# Mutating a nanobody against Dirigent protein 1

The surface this nanobody covers on Dirigent protein 1, from Arabidopsis thaliana, is a patch of strands and loops bearing hydrophobic, polar and charged side chains. Every structure and binding verdict here comes from computation, not experiment.

Target sequence: YSTTTPYQGYKPEKFTHLHFYFHDVISGDKPTAVKVAEARPTTTLNVKFGVIMIADDPLTEGPDPSSKEVGRAQGMYASTAMKDIVFTMVFNYVFTAGEFNGSTIAVYGRNDIFSKVRELPIIGGTGAFRFARGYALPKTYKIVGLDAVVEYNVFIWH

Starting nanobody: EVQLVESGGGVVQPGGSLRLSCAASGFTFSDYIMSWVRQAPGKGPEWVSSISYNGTFKLYADSVKGRFTISRDNSKNTLYLQMNSLRPEDTALYYCAKEAFWFLDFNYSSQGTLVTVSS

Numbering runs sequentially along each chain, not by an antibody scheme, and CDR1 to CDR3 are the nanobody's binding loops. Each mutant is built from and compared with the incumbent, the best design so far. At first that is the starting nanobody, which has no reliable modelled position on the target.

1. F103I trims a CDR3 ring, whose contacts are unknown, to a branched side chain. If only predicted gains are worth keeping, does it qualify? It doesn't; predicted binding stays equally poor. The mutant cannot be placed reliably either.

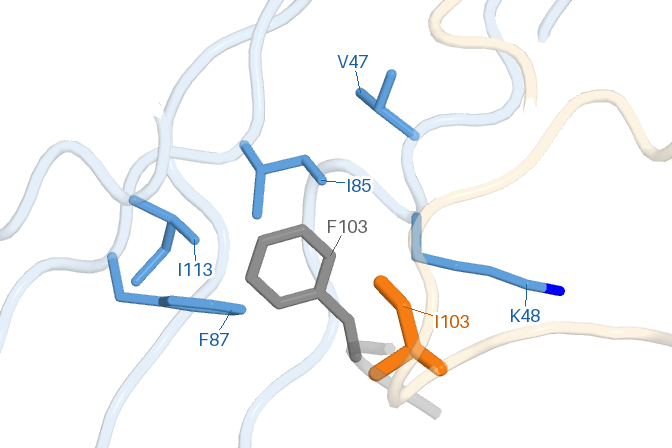
F103I, with the old side chain in gray, the new in orange, and target Val47, Lys48, Ile85, Phe87 and Ile113 in blue. In every panel, a dashed line is a polar contact in that particular model; the text goes by what most predictions agree on, which may be fewer bonds.

2. I33F puts a ring in CDR1, where the isoleucine has no assignable partners. Would the nanobody be expected to bind any differently? No, essentially no differently. There is still no trustworthy pose to interpret.

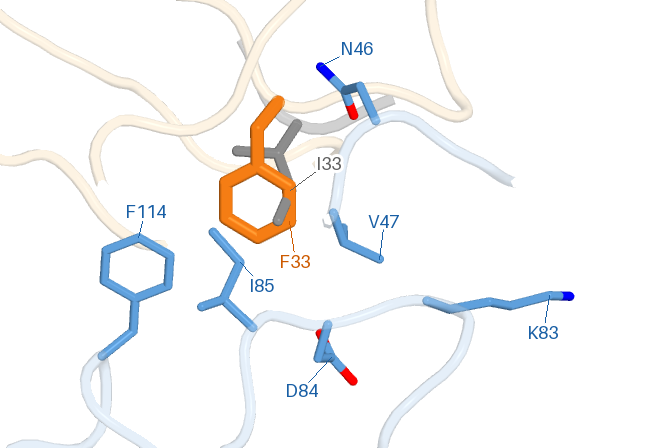
I33F, with target Asn46, Asp84, Ile85 and Phe114.

3. S52W replaces a small CDR2 serine, also without known contacts, with bulky tryptophan. Has predicted binding improved? No, it is on a par with the incumbent's. Bulk here does not settle the pose.

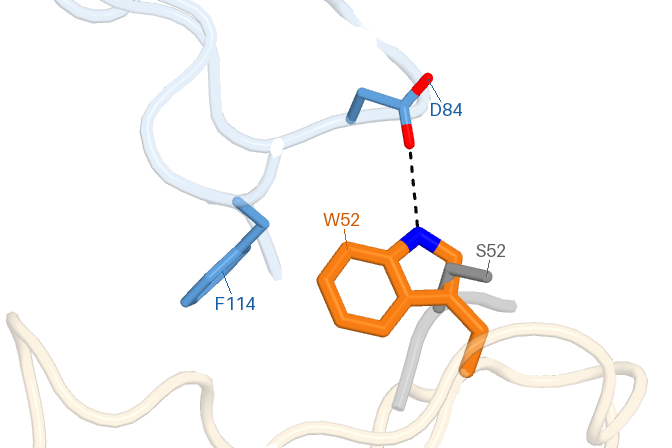
S52W, with target Asp84 and Phe114.

4. S50N exchanges a hydroxyl with no established partner for an amide at the base of CDR2. Does this favour or disfavour modelled binding? It does neither. Placement on the target remains uncertain.

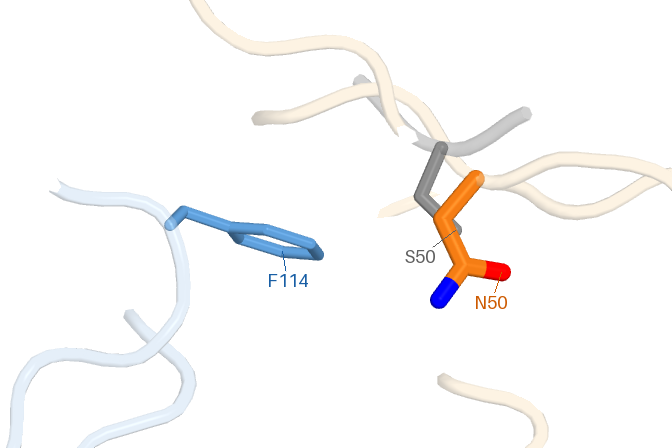
S50N, with target Phe114.

5. L104S makes a CDR3 leucine, its contacts undefined, small and polar. Does it earn a place? It doesn't; predicted binding is flat. A tie between designs that lack dependable poses says little about what a position needs.

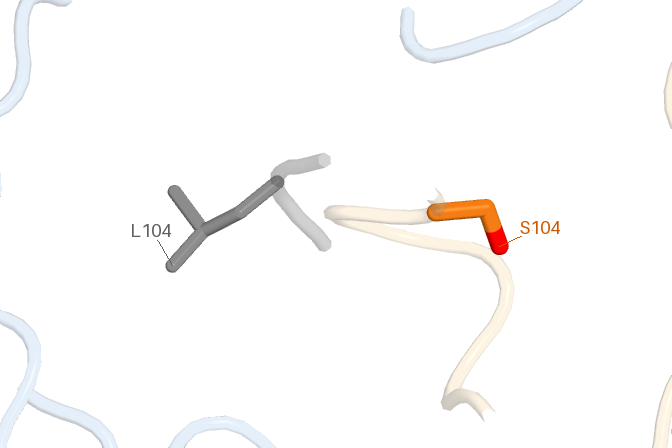
L104S, with the old binder overlaid on the new pose and no target residue near enough to draw.

6. S52R gives CDR2 a long, positive side chain in place of the serine with no known partners. Would predicted binding be any different? Yes, it is stronger, and this mutant becomes the incumbent. A credible pose appears, with binder Arg52 forming a salt bridge to target Asp84 and resting against target Phe114. The charge pairing probably supplies an anchor that serine and tryptophan cannot.

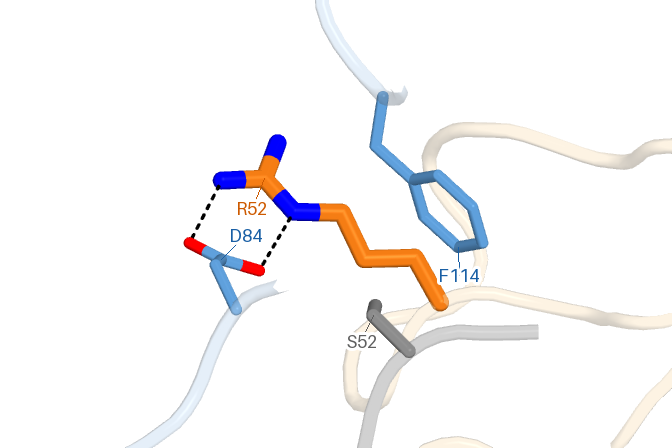
S52R, with target Asp84 and Phe114.

7. S50W enlarges a serine that only grazes target Phe114. Is predicted binding better than the incumbent's? No, it has probably declined. The tryptophan lies against target Ile85 and Phe114, but its neighbours rearrange. Despite some new contacts, binder Ile33 loses a backbone hydrogen bond to target Asn46, and binder Trp47 leaves target Ile143. The ring may be too large for this space.

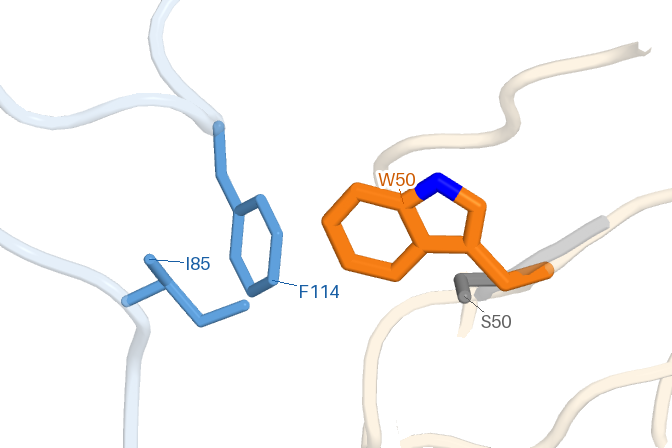
S50W, with target Ile85 and Phe114.

8. R52N substitutes a short, neutral amide for the arginine that engages target Asp84 and Phe114. Does the prediction favour or disfavour it? It disfavours it, and the pose becomes unreliable again. This supports the idea that the position needs positive charge, reach or both. The incumbent keeps Arg52.

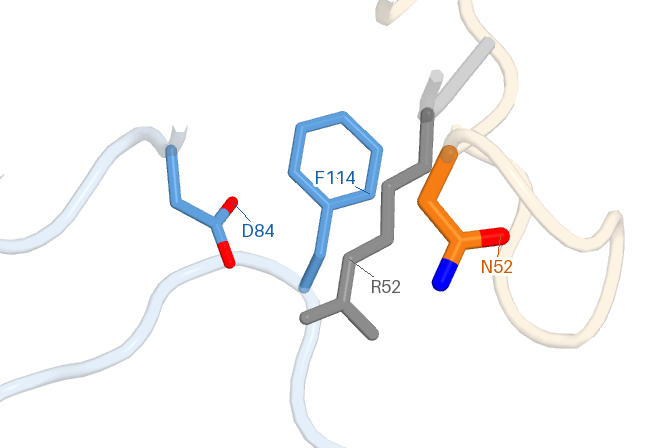
R52N, with target Asp84 and Phe114.

9. F57G removes a CDR2 ring that lies against target Phe114, Ser115 and Lys116. Does it qualify as an improvement? It does; predicted binding rises greatly, and the mutation is carried forward. Glycine scarcely reaches target Phe114, but binder Arg52 now nestles against target Asp84 and adds a salt bridge to target Asp112, while binder Leu59 meets target Ile113. The ring may have obstructed a closer fit, or glycine may let the loop bend more suitably.

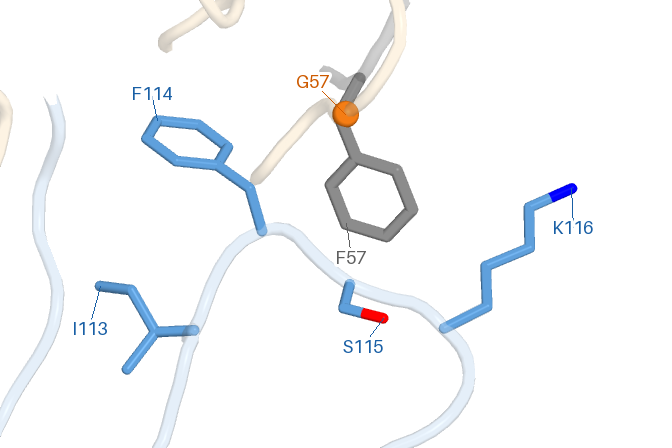
F57G, with target Ile113, Phe114, Ser115 and Lys116.

10. D105W puts a large aromatic in place of a CDR3 aspartate that has no lasting contact with the target. Would this mutant be expected to bind differently? Yes, more weakly. The tryptophan only brushes target Lys48. Binder Tyr32 gains contact with target Thr44, but binder Ile33, Phe101 and Trp102 lose links to target Asn46, Ile113 and Lys48, respectively. The added bulk seems to disturb more than it contributes.

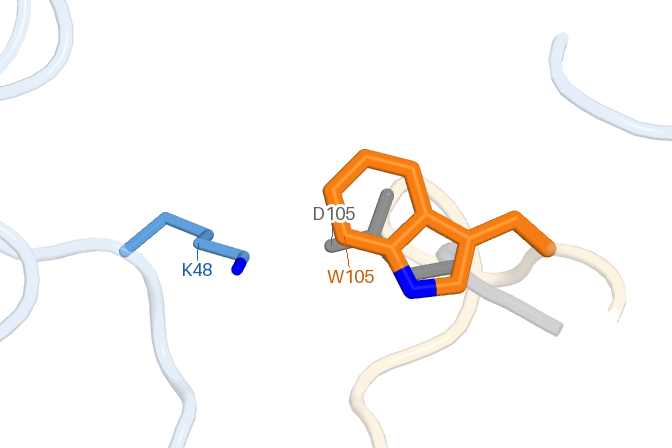
D105W, with target Lys48 and the old binder overlaid on the new pose.

11. A100E lengthens and charges a CDR3 alanine that sits against target Ile85. Has modelled binding improved? No, it has declined sharply. The glutamate still meets target Ile85, but the pose shifts, and binder Tyr32 and Ile33 lose their contacts with target Asn46. A long acid probably fits poorly beside this hydrophobic residue.

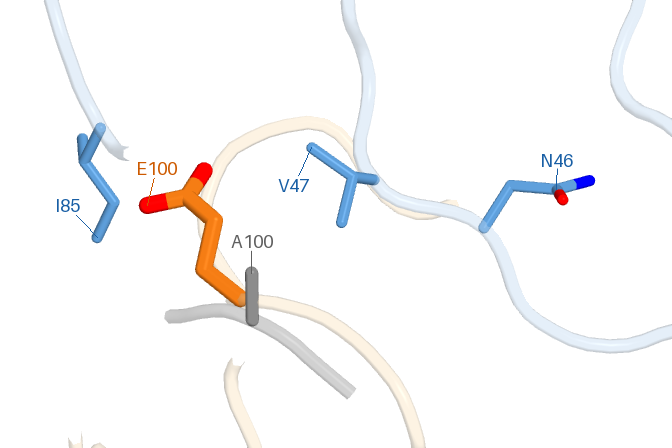
A100E, with target Asn46, Val47 and Ile85.

12. E99Q neutralises a CDR3 glutamate in only glancing contact with target Asn46. Does that help or hinder predicted binding? It hinders it. The glutamine's contact is just as faint, so local contacts do not explain the result. The effect may be indirect: although CDR3 gains some packing, binder Arg52 loses its salt bridge to target Asp112, and binder Leu59 and Asp62 lose packing against target Ile143 and Lys142.

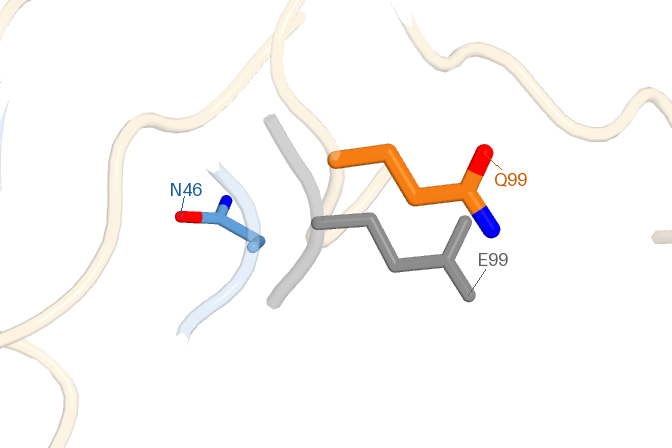
E99Q, with target Asn46.

13. F101W enlarges a CDR3 ring lodged among target Ile113, Ile143 and Leu146. Is it worth keeping? It is; predicted binding goes up, making this the incumbent. The tryptophan contacts target Ile85, Ile143, Leu146 and Ala148, and hydrogen-bonds to the backbone of target Gly145. Its broader ring likely fills the hydrophobic patch better while offering an NH donor that phenylalanine lacks.

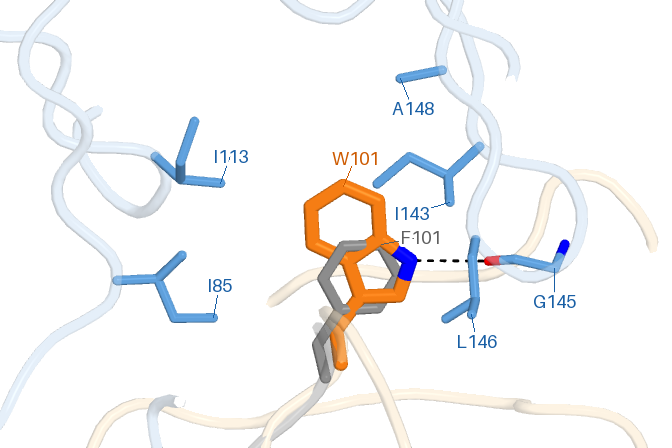
F101W, with target Ile85, Ile113, Ile143, Gly145, Leu146 and Ala148.

14. Y32L swaps leucine for a CDR1 tyrosine resting on target Asn46. Would computed binding change? No, it is essentially the same, and the incumbent stays. Leucine also rests on target Asn46, suggesting that this contact needs no ring. Extra packing by binder Trp101 and Phe103 brings no clear advantage.

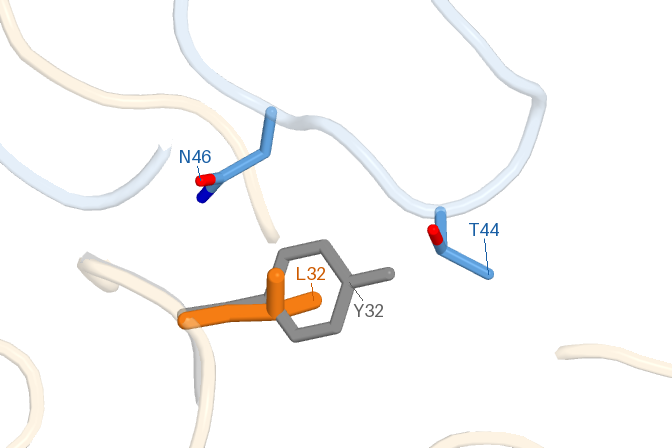
Y32L, with target Thr44 and Asn46.

15. W102P puts compact proline in place of a CDR3 tryptophan spread across target Lys48, Val51, Met53, Tyr77, Ser79 and Phe87. Does predicted binding improve on the incumbent's? Yes, it improves, and the mutation is kept. Proline tucks against target Ile85 and Phe87. Binder Phe103 also reaches target Phe87, though binder Ala100 slips off target Ile85. Because proline restricts the backbone, it may hold the loop in a shape that outweighs the lost contacts.

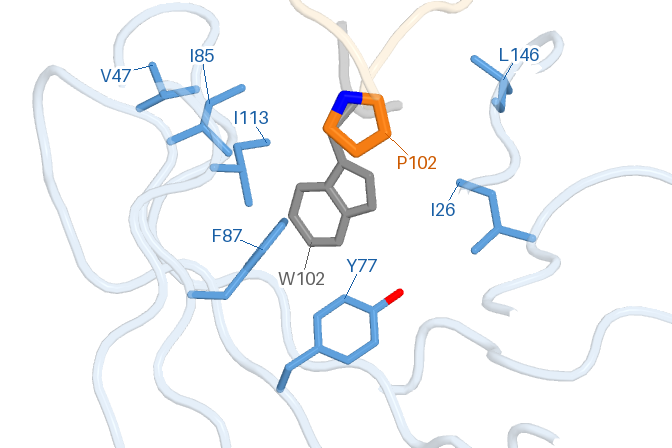
W102P, with target Val47, Tyr77, Ile85 and Phe87.

16. F103E replaces the CDR3 ring touching target Val47, Lys48, Ile85 and Phe87 with an acid. Does this favour or disfavour modelled binding? It disfavours it heavily. The glutamate forms a salt bridge with target Lys48 but gives up the hydrophobic partners, and hydrogen bonds from binder Ile33 and Trp101 disappear. The charge pair apparently cannot make up for the ring's packing.

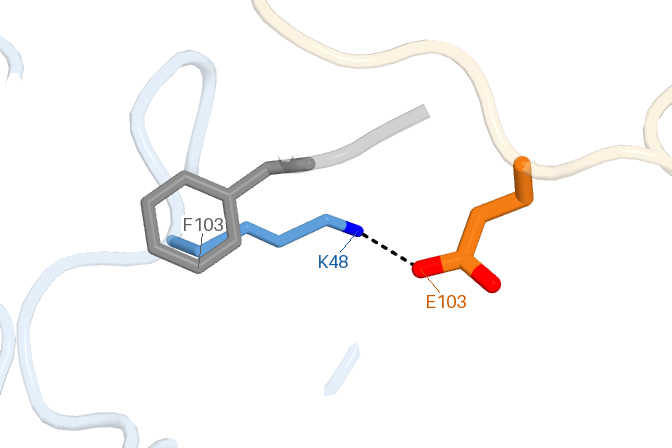
F103E, with target Lys48 and the old binder overlaid on the new pose.

The best design is S52R+F57G+F101W+W102P, which has a confidently modelled interface and far better predicted binding than the start.

Final nanobody: EVQLVESGGGVVQPGGSLRLSCAASGFTFSDYIMSWVRQAPGKGPEWVSSIRYNGTGKLYADSVKGRFTISRDNSKNTLYLQMNSLRPEDTALYYCAKEAWPFLDFNYSSQGTLVTVSS

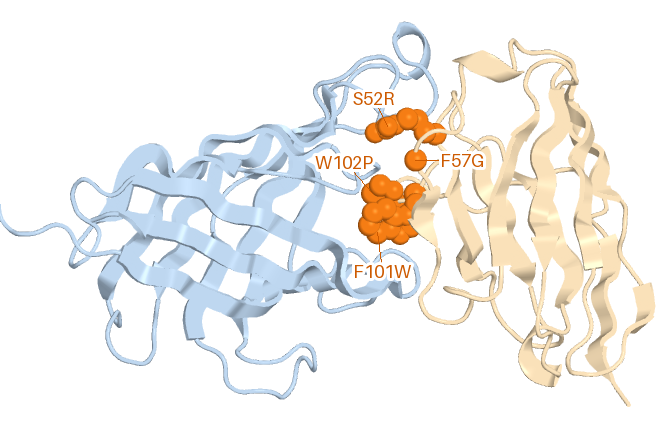
The final complex, with the target in pale blue, the binder in pale orange and side chains that differ from the start as orange spheres.

The predictions favour a binder that pairs a charged anchor with a hydrophobic loop. In CDR2, they prefer arginine at 52, reaching target Asp84 and Asp112, with glycine rather than phenylalanine at 57. In CDR3, they prefer tryptophan at 101 beside target Ile143, Gly145 and Leu146, then proline at 102 and phenylalanine at 103 over target Ile85 and Phe87. Binder Trp47 and Leu59 add packing against target Ile143, and binder Ile33 makes the backbone hydrogen bond to target Asn46 that several poorer mutants lose. The predictions argue against glutamate at binder positions 100 and 103, glutamine at 99, asparagine at 52, and tryptophan at 105 and probably at 50.